A binder for this endonuclease, from a bacterium of the candidate phyla, has to cover a largely hydrophobic surface where helices meet strands, while accommodating the charged side chains and backbone groups around it. The binder here is a nanobody. Every structure and binding effect described below is computed rather than measured.

Target sequence: MKEEYRVYVLYSEGLKQTYTGHTGSLDRRLFRHNNGLEKSTKHGAPWILIYEEPFSTRTEAIKKEKELKTGKGRDFLKSFRPGSPPRRTKD

Starting nanobody: QLQLVESGGGLVQAGGSMRLSCAASRNIRNYLVGWHRQAPGKQRELVAKIIGTYIDYADSVKGRFTISRDNTKNTVYLQMNSLKVEDTAVYYCAATKFFSSDWYWGQGTQVTVSS

Folding the sequences together gives this model.
Amino acid sequence: MKEEYRVYVLYSEGLKQTYTGHTGSLDRRLFRHNNGLEKSTKHGAPWILIYEEPFSTRTEAIKKEKELKTGKGRDFLKSFRPGSPPRRTKD
Amino acid sequence: QLQLVESGGGLVQAGGSMRLSCAASRNIRNYLVGWHRQAPGKQRELVAKIIGTYIDYADSVKGRFTISRDNTKNTVYLQMNSLKVEDTAVYYCAATKFFSSDWYWGQGTQVTVSS
């Protein structure tokens, strides 16, 4: 149970944008994002944690982070669409 | 496969309150969950959505409806207050895992608001 890595996604209502990363210390990283200590994200504070998943190795976390950064993951909150018919089939 | 079962619908007088429940078959912590409704002859519309601590409402229900989540019970709720006849619809729970293309829908629960 020693080291844990977490993949996380943050949302900025001000920017209408997400930020995805990984860290060995989510609490510390979230503090930095929301207190102007991360150059790439300081202008979007406050950031809301909307996803987190623990991994036992950094390699696994990086793999998941890359998956979440693909085009199919973008604009997820906007794509919770009204007007789309239910596409749900239960196969 | 995620299964969703809505409950709590029924008949209520205008001005009244009602609470809908959406019970999920497994943990929904990282899911975007929404309540949708479809009135007779109308298109289905999003009413409220929740993921993590992010919550958003349709303008027509702001201040009257509250969405909440209890992860220990794998359940999402919709508290509906100050109900109007215009709120009459079949209410559906829908969910998708973050970054998934799969959507899951419940069968719906009827809410009828009488004057």
């Amino acid at each position: 149970m020693k080291e844990e890595y977490r993949v996380y996604v943050l949302y900025s209502e001000g920017l209408k944008q997400t930020y995805t990363g990984h860290t060995g210390s989510l609490d510390r990283r979230l503090f930095r994002h929301n207190n102007g200590l991360e150059k790439s994200t300081k202008h979007g504070a406050p950031w809301i944690l909307i996803y987190e998943e623990p991994f036992s190795t950094r390699t696994e976390a990086i793999k998941k982070e890359k998956e979440l950064k693909t085009g199919k993951g973008r604009d997820f909150l906007k794509s919770f669409r009204p007007g789309s018919p239910p596409r749900r089939t239960k196969d | 496969q995620l299964q969703l079962v809505e409950s709590g619908g029924g008949l209520v007088q205008a001005g009244g309150s009602m609470r809908l429940s959406c019970a999920a078959s497994r943990n929904i912590r990282n899911y975007l969950v929404g309540w949708h409704r479809q009135a007779p002859g109308k298109q289905r519309e999003l009413v409220a959505k929740i993921i993590g601590t992010y919550i958003d409402y349709a303008d027509s229900v702001k201040g009257r409806f509250t969405i909440s989540r209890d992860n220990t019970k794998n359940t999402v709720y919709l508290q509906m207050n100050s109900l109007k006849v215009e709120d009459t619809a079949v209410y559906y729970c829908a969910a998708t895992k973050f970054f998934s293309s799969d959507w899951y829908w419940g069968q719906g629960t009827q809410v009828t608001v009488s004057s």

Numbering runs sequentially along each chain, without an antibody scheme. At the start, the binder's Phe98 and Phe99 in CDR3 meet the target's strands and helices, Leu32 and Lys49 lie against target Phe80, and the binder's Asn30, Ile51 and Tyr54 reach the strands. Each variant is compared with the baseline, the best design so far. Substitutions are always in the binder, and target residues are labelled as such.

## Variant 1

Problem: What does tyrosine in place of Phe98 do?

Solution: Computed binding is about the same, so phenylalanine stays. The ring still touches target Val9, Tyr51 and Phe76 but trades target Ile50 for Leu68, while the binder's Trp103 picks up target Ser79. The added hydroxyl appears to be tolerated.

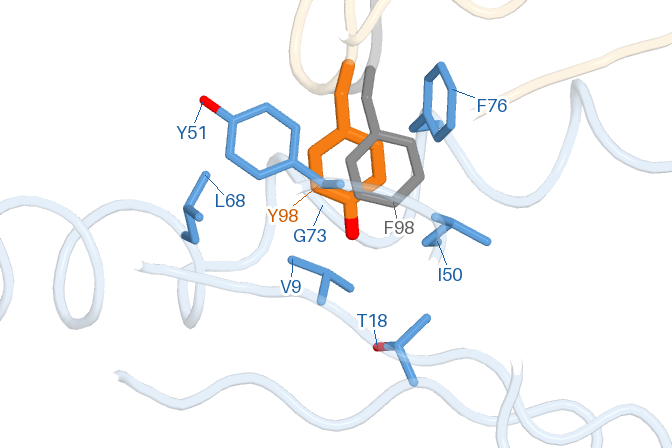
Tyrosine (orange) in place of Phe98 (gray), with target residues including Val9, Tyr51 and Phe76 in blue. In every panel, a dashed line is a polar contact in that particular model; the text counts only contacts that most of the models share.

## Variant 2

Problem: How does asparagine in place of Ala94, in CDR3, fare?

Solution: Predicted affinity hardly moves, and alanine remains. Alanine has no stable contact, and asparagine only grazes target Phe80 and Pro82. The binder shifts, bringing Arg44 to target Pro85 and Phe98 to target Gly73, without net benefit.

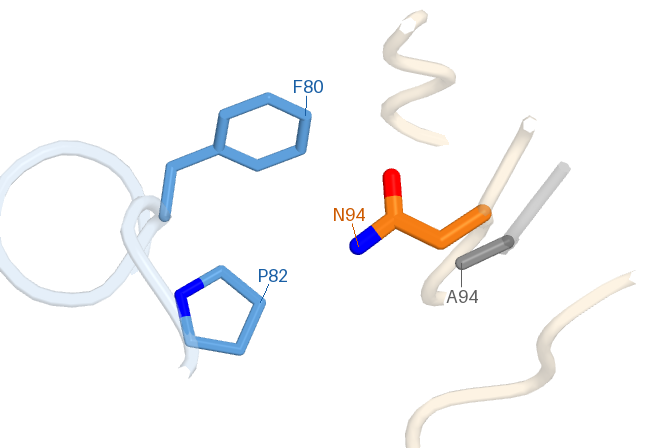
Asparagine in place of Ala94, with target Phe80 and Pro82.

## Variant 3

Problem: What follows from phenylalanine in place of Arg29, in CDR1?

Solution: The variant is predicted to bind about as well, and is not kept. Arginine only brushes target Glu52, so there may be little to lose. The position of the new ring is uncertain.

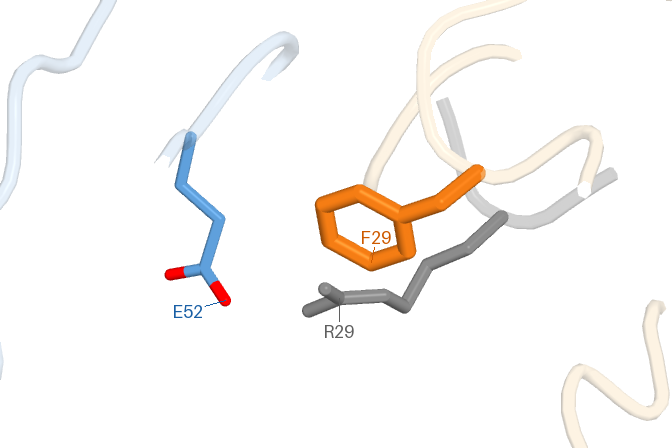
Phenylalanine in place of Arg29, with target Glu52.

## Variant 4

Problem: What happens with lysine in place of Tyr54, in CDR2?

Solution: Computed binding goes down, so tyrosine stays. Its ring rests against target Tyr11 and Glu13. Lysine cannot be placed reliably, but a possible attraction to the glutamate seems a poor exchange for a broad aromatic face.

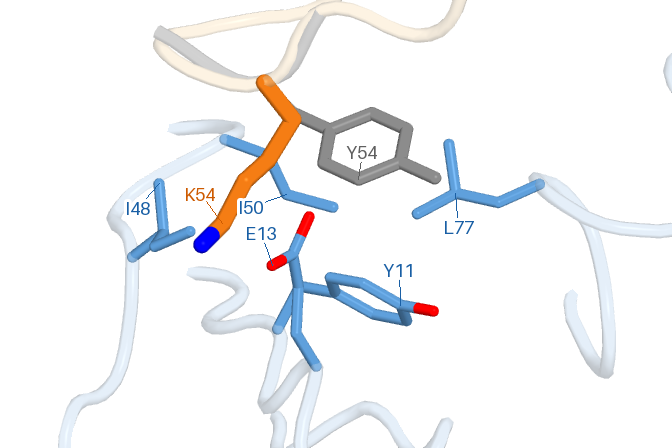
Lysine in place of Tyr54, overlaid on the baseline pose, with target Tyr11 and Glu13.

## Variant 5

Problem: What comes of serine in place of Asn30 with histidine in place of Tyr104?

Solution: The pair is expected to hurt and is dropped. Asn30, in CDR1, lies against target Tyr51 and hydrogen-bonds to the backbone of target Glu52, whereas Tyr104, in CDR3, has no lasting contact. Serine may be too short for that bond, but the pose is uncertain and neither substitution is isolated.

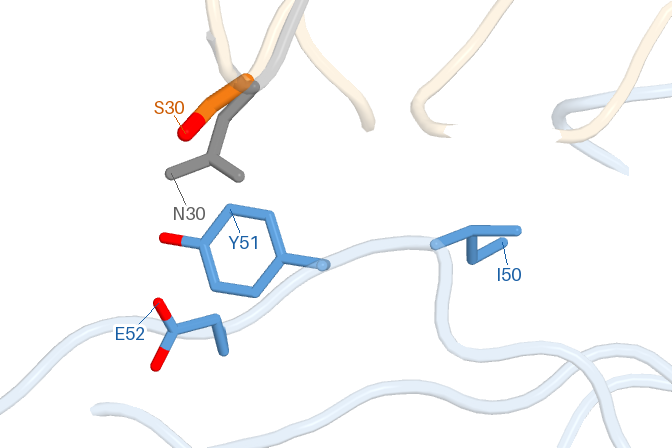
Serine in place of Asn30, overlaid on the baseline pose, with target Tyr51 and Glu52.

## Variant 6

Problem: How does leucine in place of Phe99 fare?

Solution: This variant is predicted to bind more tightly and becomes the baseline. Phenylalanine touches target Leu68 and Gly73; leucine instead meets target Lys72 and Phe76, and the binder's Phe98 now reaches target Gly73. The smaller, branched side chain may let CDR3 settle better against the helical surface.

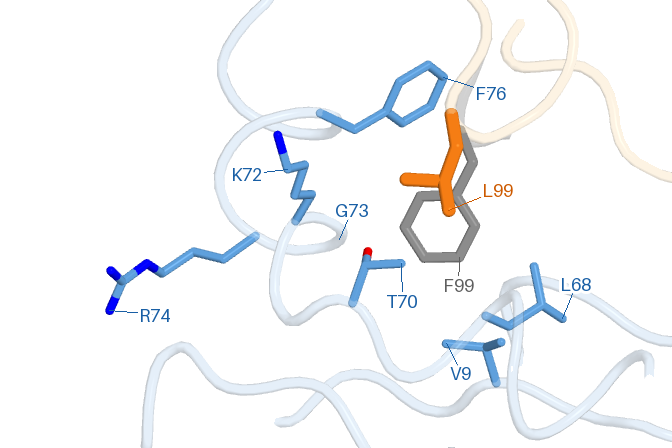
Leucine in place of Phe99, with target Leu68, Lys72, Gly73 and Phe76.

## Variant 7

Problem: What does glutamine in place of Asn30 do?

Solution: Predicted affinity decreases, and asparagine stays. Glutamine offers the same amide on a longer arm, but yields no dependable pose. The hydrogen bond to the backbone of target Glu52 probably needs asparagine's reach, which would also fit the serine result.

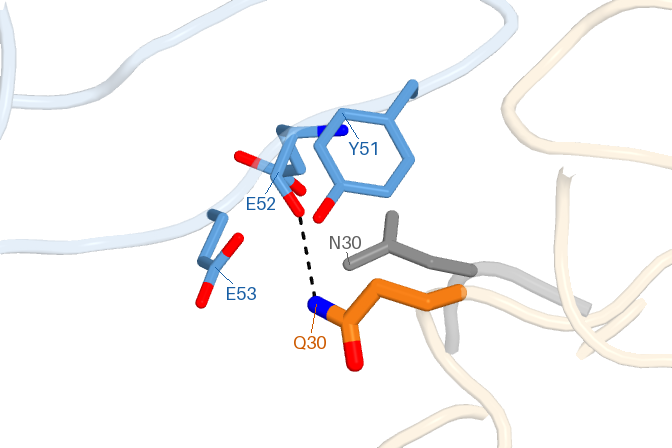
Glutamine in place of Asn30, with target Tyr51, Glu52 and Glu53.

## Variant 8

Problem: What follows from glycine in place of Arg29 with serine in place of Thr53?

Solution: Computed binding stays roughly level, and neither is adopted. Glycine gives up a salt bridge to target Glu52 but also removes a positive charge near target Arg6, effects that may cancel. In CDR2, serine keeps the backbone-to-backbone hydrogen bond with target Leu49 and loses threonine's additional bond to that backbone.

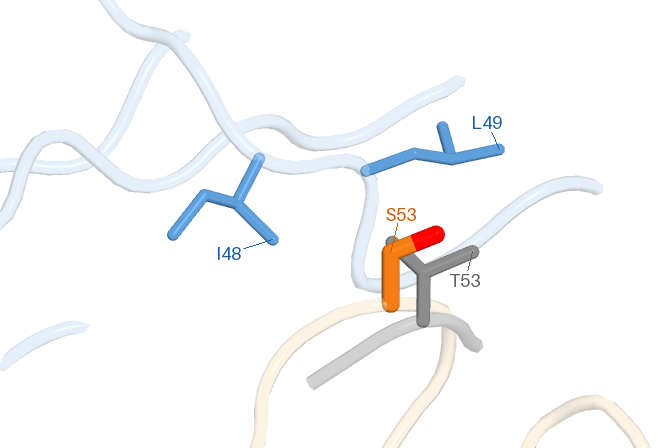
Serine in place of Thr53, with target Ile48 and Leu49.

## Variant 9

Problem: What happens with phenylalanine in place of Gly34 and glutamate in place of Ile51?

Solution: By the model, this variant is far less likely to bind, and it is discarded. Ile51, in CDR2, touches target Ile50, while Gly34, in CDR1, makes no regular contact. No clear pose emerges; charge on a hydrophobic patch, crowding by the new ring, or both could be responsible.

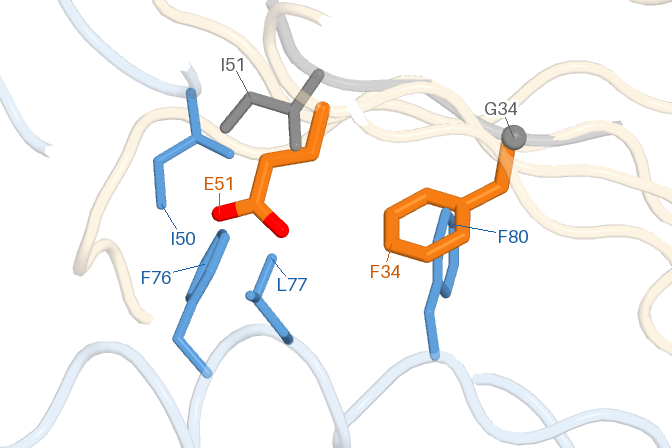
Glutamate in place of Ile51 and phenylalanine in place of Gly34, overlaid on the baseline pose, with target Ile50, Phe76 and Phe80.

## Variant 10

Problem: What comes of asparagine in place of Leu32 with methionine in place of Phe98?

Solution: Predicted affinity decreases sharply, so the baseline stands. Leu32, in CDR1, covers target Phe76 and Phe80, and the binder's Phe98 nestles among target Val9, Ile50, Tyr51, Gly73 and Phe76. Adding polarity and removing a ring could each spoil this packing, though the new geometry is unresolved.

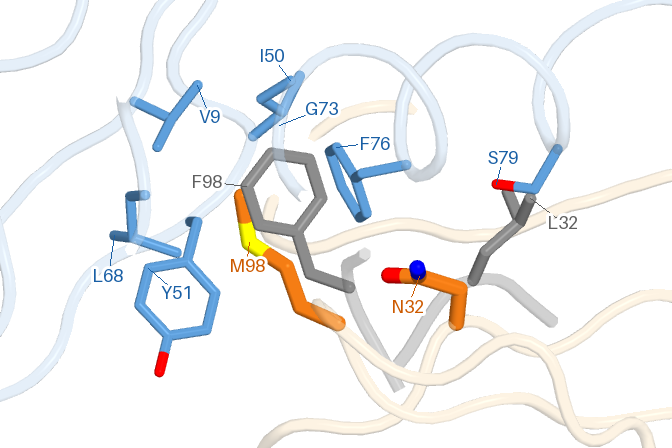
Methionine in place of Phe98 and asparagine in place of Leu32, with target Val9, Ile50, Tyr51 and Phe76.

## Variant 11

Problem: How does leucine in place of Ile51 fare?

Solution: It is expected to make little difference, and isoleucine remains. Both isomers touch target Ile50, suggesting that hydrophobic bulk matters more here than where the side chain branches.

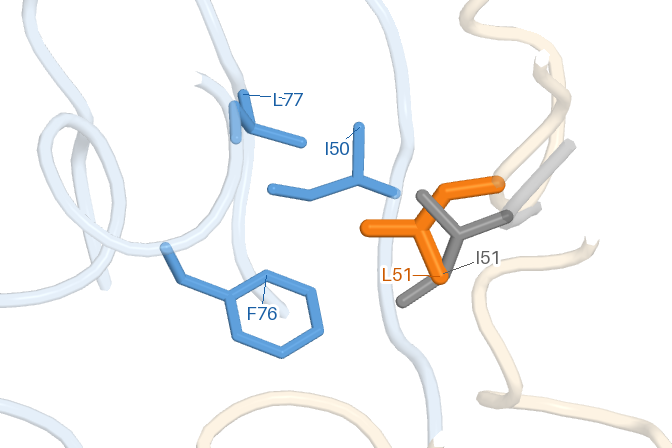
Leucine in place of Ile51, with target Ile50, Phe76 and Leu77.

## Variant 12

Problem: What does proline in place of Ile51 do?

Solution: Computed binding goes down steeply, and proline is rejected. Isoleucine's contact with target Ile50 gives way to an uncertain pose. Although nonpolar, proline restricts the backbone and lacks an amide hydrogen, so it may distort CDR2.

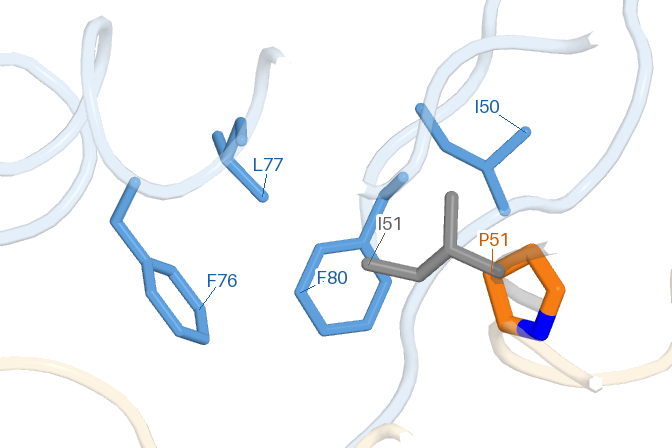
Proline in place of Ile51, with target Ile50, Phe76, Leu77 and Phe80.

## Variant 13

Problem: What follows from serine in place of Tyr54 with tyrosine in place of Trp103?

Solution: The variant is predicted to bind much more weakly and is set aside. In this baseline Tyr54 spans target Tyr11, Glu13, Ile48, Ile50 and Leu77, and Trp103 of CDR3 touches target Phe80. Both substitutions shrink a side chain and plausibly cost packing, but no reliable pose results and their shares are unknown.

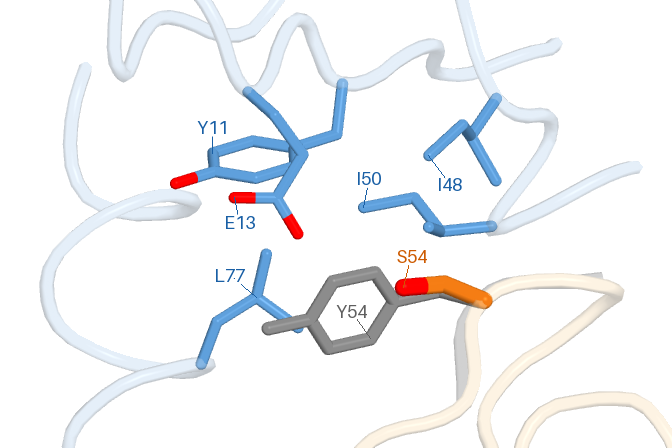
Serine in place of Tyr54, overlaid on the baseline pose, with target Tyr11, Glu13, Ile48 and Ile50.

## Variant 14

Problem: What happens with tyrosine in place of Phe98 on the current baseline?

Solution: Predicted affinity increases, and tyrosine is carried forward. It keeps phenylalanine's contacts with target Val9, Ile50, Tyr51, Gly73 and Phe76 and adds target Leu68, which the binder's Leu99 now also reaches. The same substitution is neutral beside Phe99, so the smaller neighbour may give tyrosine room to fit.

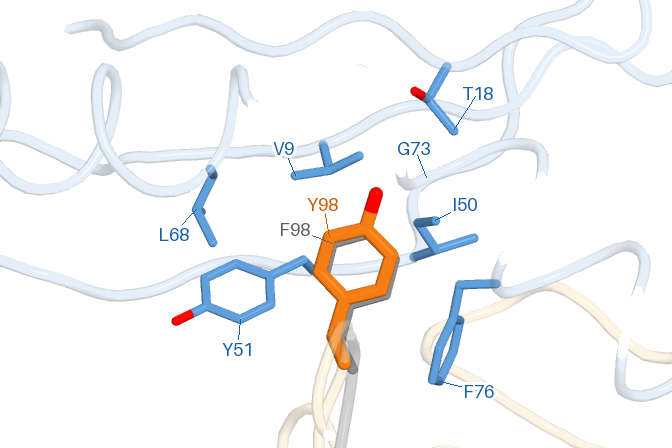
Tyrosine in place of Phe98, with target Val9, Ile50, Tyr51, Leu68 and Phe76.

## Variant 15

Problem: How does isoleucine in place of Thr96, in CDR3, fare?

Solution: Computed binding is essentially unchanged, so threonine stays. Isoleucine retains the contact with target Phe76 and extends to target Phe80. The contacts do not explain why this brings no gain.

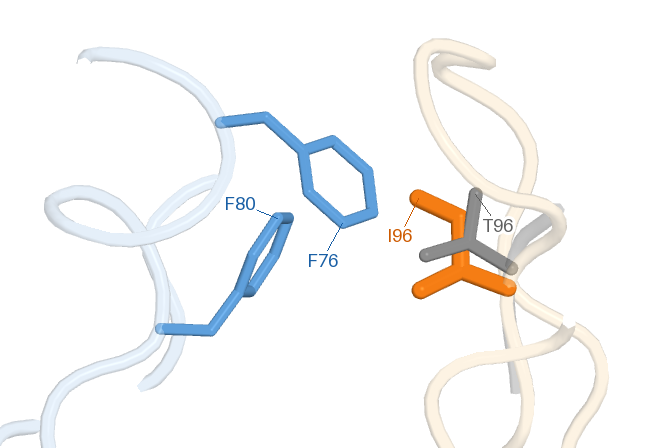
Isoleucine in place of Thr96, with target Phe76 and Phe80.

## Variant 16

Problem: What comes of phenylalanine in place of both Arg29 and Lys49?

Solution: Computed binding goes up, and both enter the baseline. Phe29 lies against target Leu49 and Tyr51 and removes the like charge near target Arg6. In CDR2, Phe49 forfeits lysine's hydrogen bonds to the backbone of target Leu77 and Phe80, but still touches that Phe80 and adds target Pro82. Wider hydrophobic coverage may explain the gain. Phe29 alone is neutral on an earlier baseline and Phe49 is never tried alone, so the credit belongs to the pair.

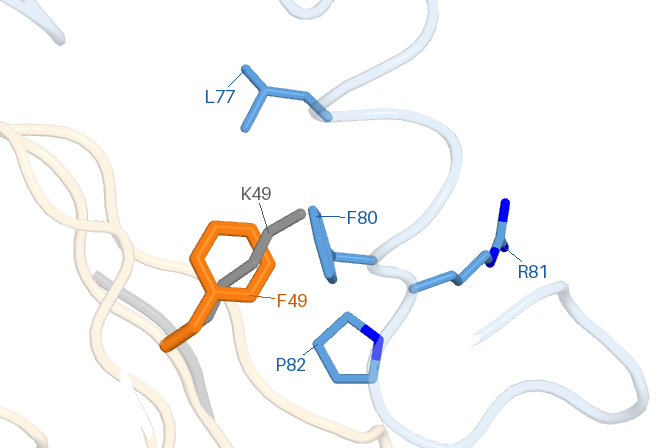
Phenylalanine in place of Lys49, with target Leu77, Phe80, Arg81 and Pro82.

## Variant 17

Problem: What does leucine in place of Phe29 do?

Solution: The model makes this variant less likely to bind, and phenylalanine remains. Leucine loses the packing against target Leu49 and Tyr51 and merely skims target Glu52. Hydrophobicity alone seems insufficient to reproduce the ring's fit.

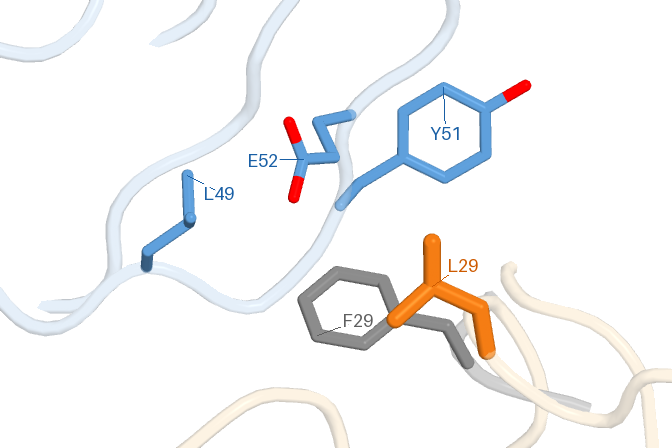
Leucine in place of Phe29, with target Leu49, Tyr51 and Glu52.

## Variant 18

Problem: What happens with aspartate in place of Tyr54?

Solution: It is expected to hurt badly, so tyrosine stays. Tyrosine contacts target Tyr11, Glu13, Ile48 and Ile50 and hydrogen-bonds to the glutamate. Aspartate's placement is uncertain, but it lacks the ring, as lysine and serine do, and its charge probably repels target Glu13.

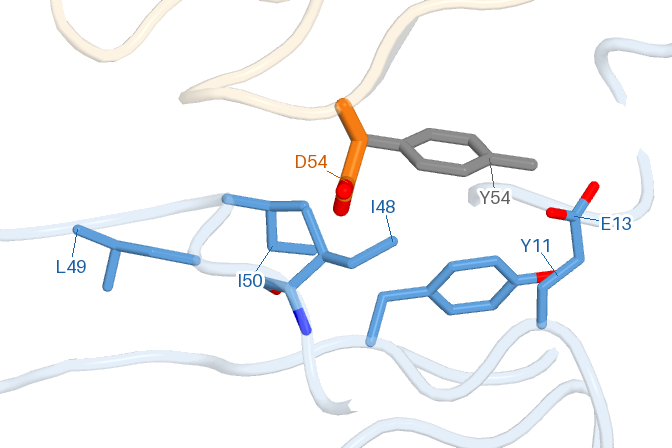
Aspartate in place of Tyr54, overlaid on the baseline pose, with target Tyr11, Glu13, Ile48 and Ile50.

## What the predictions favor

The best design carries phenylalanine in place of Arg29 and Lys49, tyrosine in place of Phe98, and leucine in place of Phe99. It is predicted to bind far more tightly than the start, with moderate confidence in its modelled interface.

Final nanobody: QLQLVESGGGLVQAGGSMRLSCAASRNIFNYLVGWHRQAPGKQRELVAFIIGTYIDYADSVKGRFTISRDNTKNTVYLQMNSLKVEDTAVYYCAATKYLSSDWYWGQGTQVTVSS

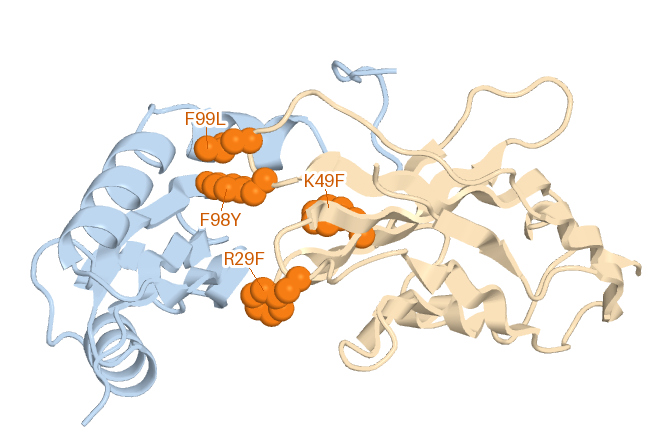
The final complex, with the target pale blue, the binder pale orange and the side chains that differ from the start as orange spheres.

The predictions favor well-fitted hydrophobic coverage. Between the target's strands and helices, that means an aromatic ring at binder position 98, preferably tyrosine with leucine at 99. The binder's Leu32, Phe49 and Trp103 gather around target Phe80. Along the strands, the model prefers tyrosine at binder position 54, isoleucine or leucine at 51, and phenylalanine at 29 in company with Phe49. Polar groups serve where they meet the target's backbone: asparagine's length appears to matter at binder position 30, while 53 seems to accept threonine or serine.

The predictions argue against charged replacements for Tyr54, proline at 51, glutamine at 30 and leucine at 29. Glutamate at 51, phenylalanine at 34, asparagine at 32, methionine at 98 and serine at 30 or 54 are also suspect, though they appear only in paired substitutions. An added contact need not raise computed binding, and a neutral substitution can be worth another try once its neighbour changes.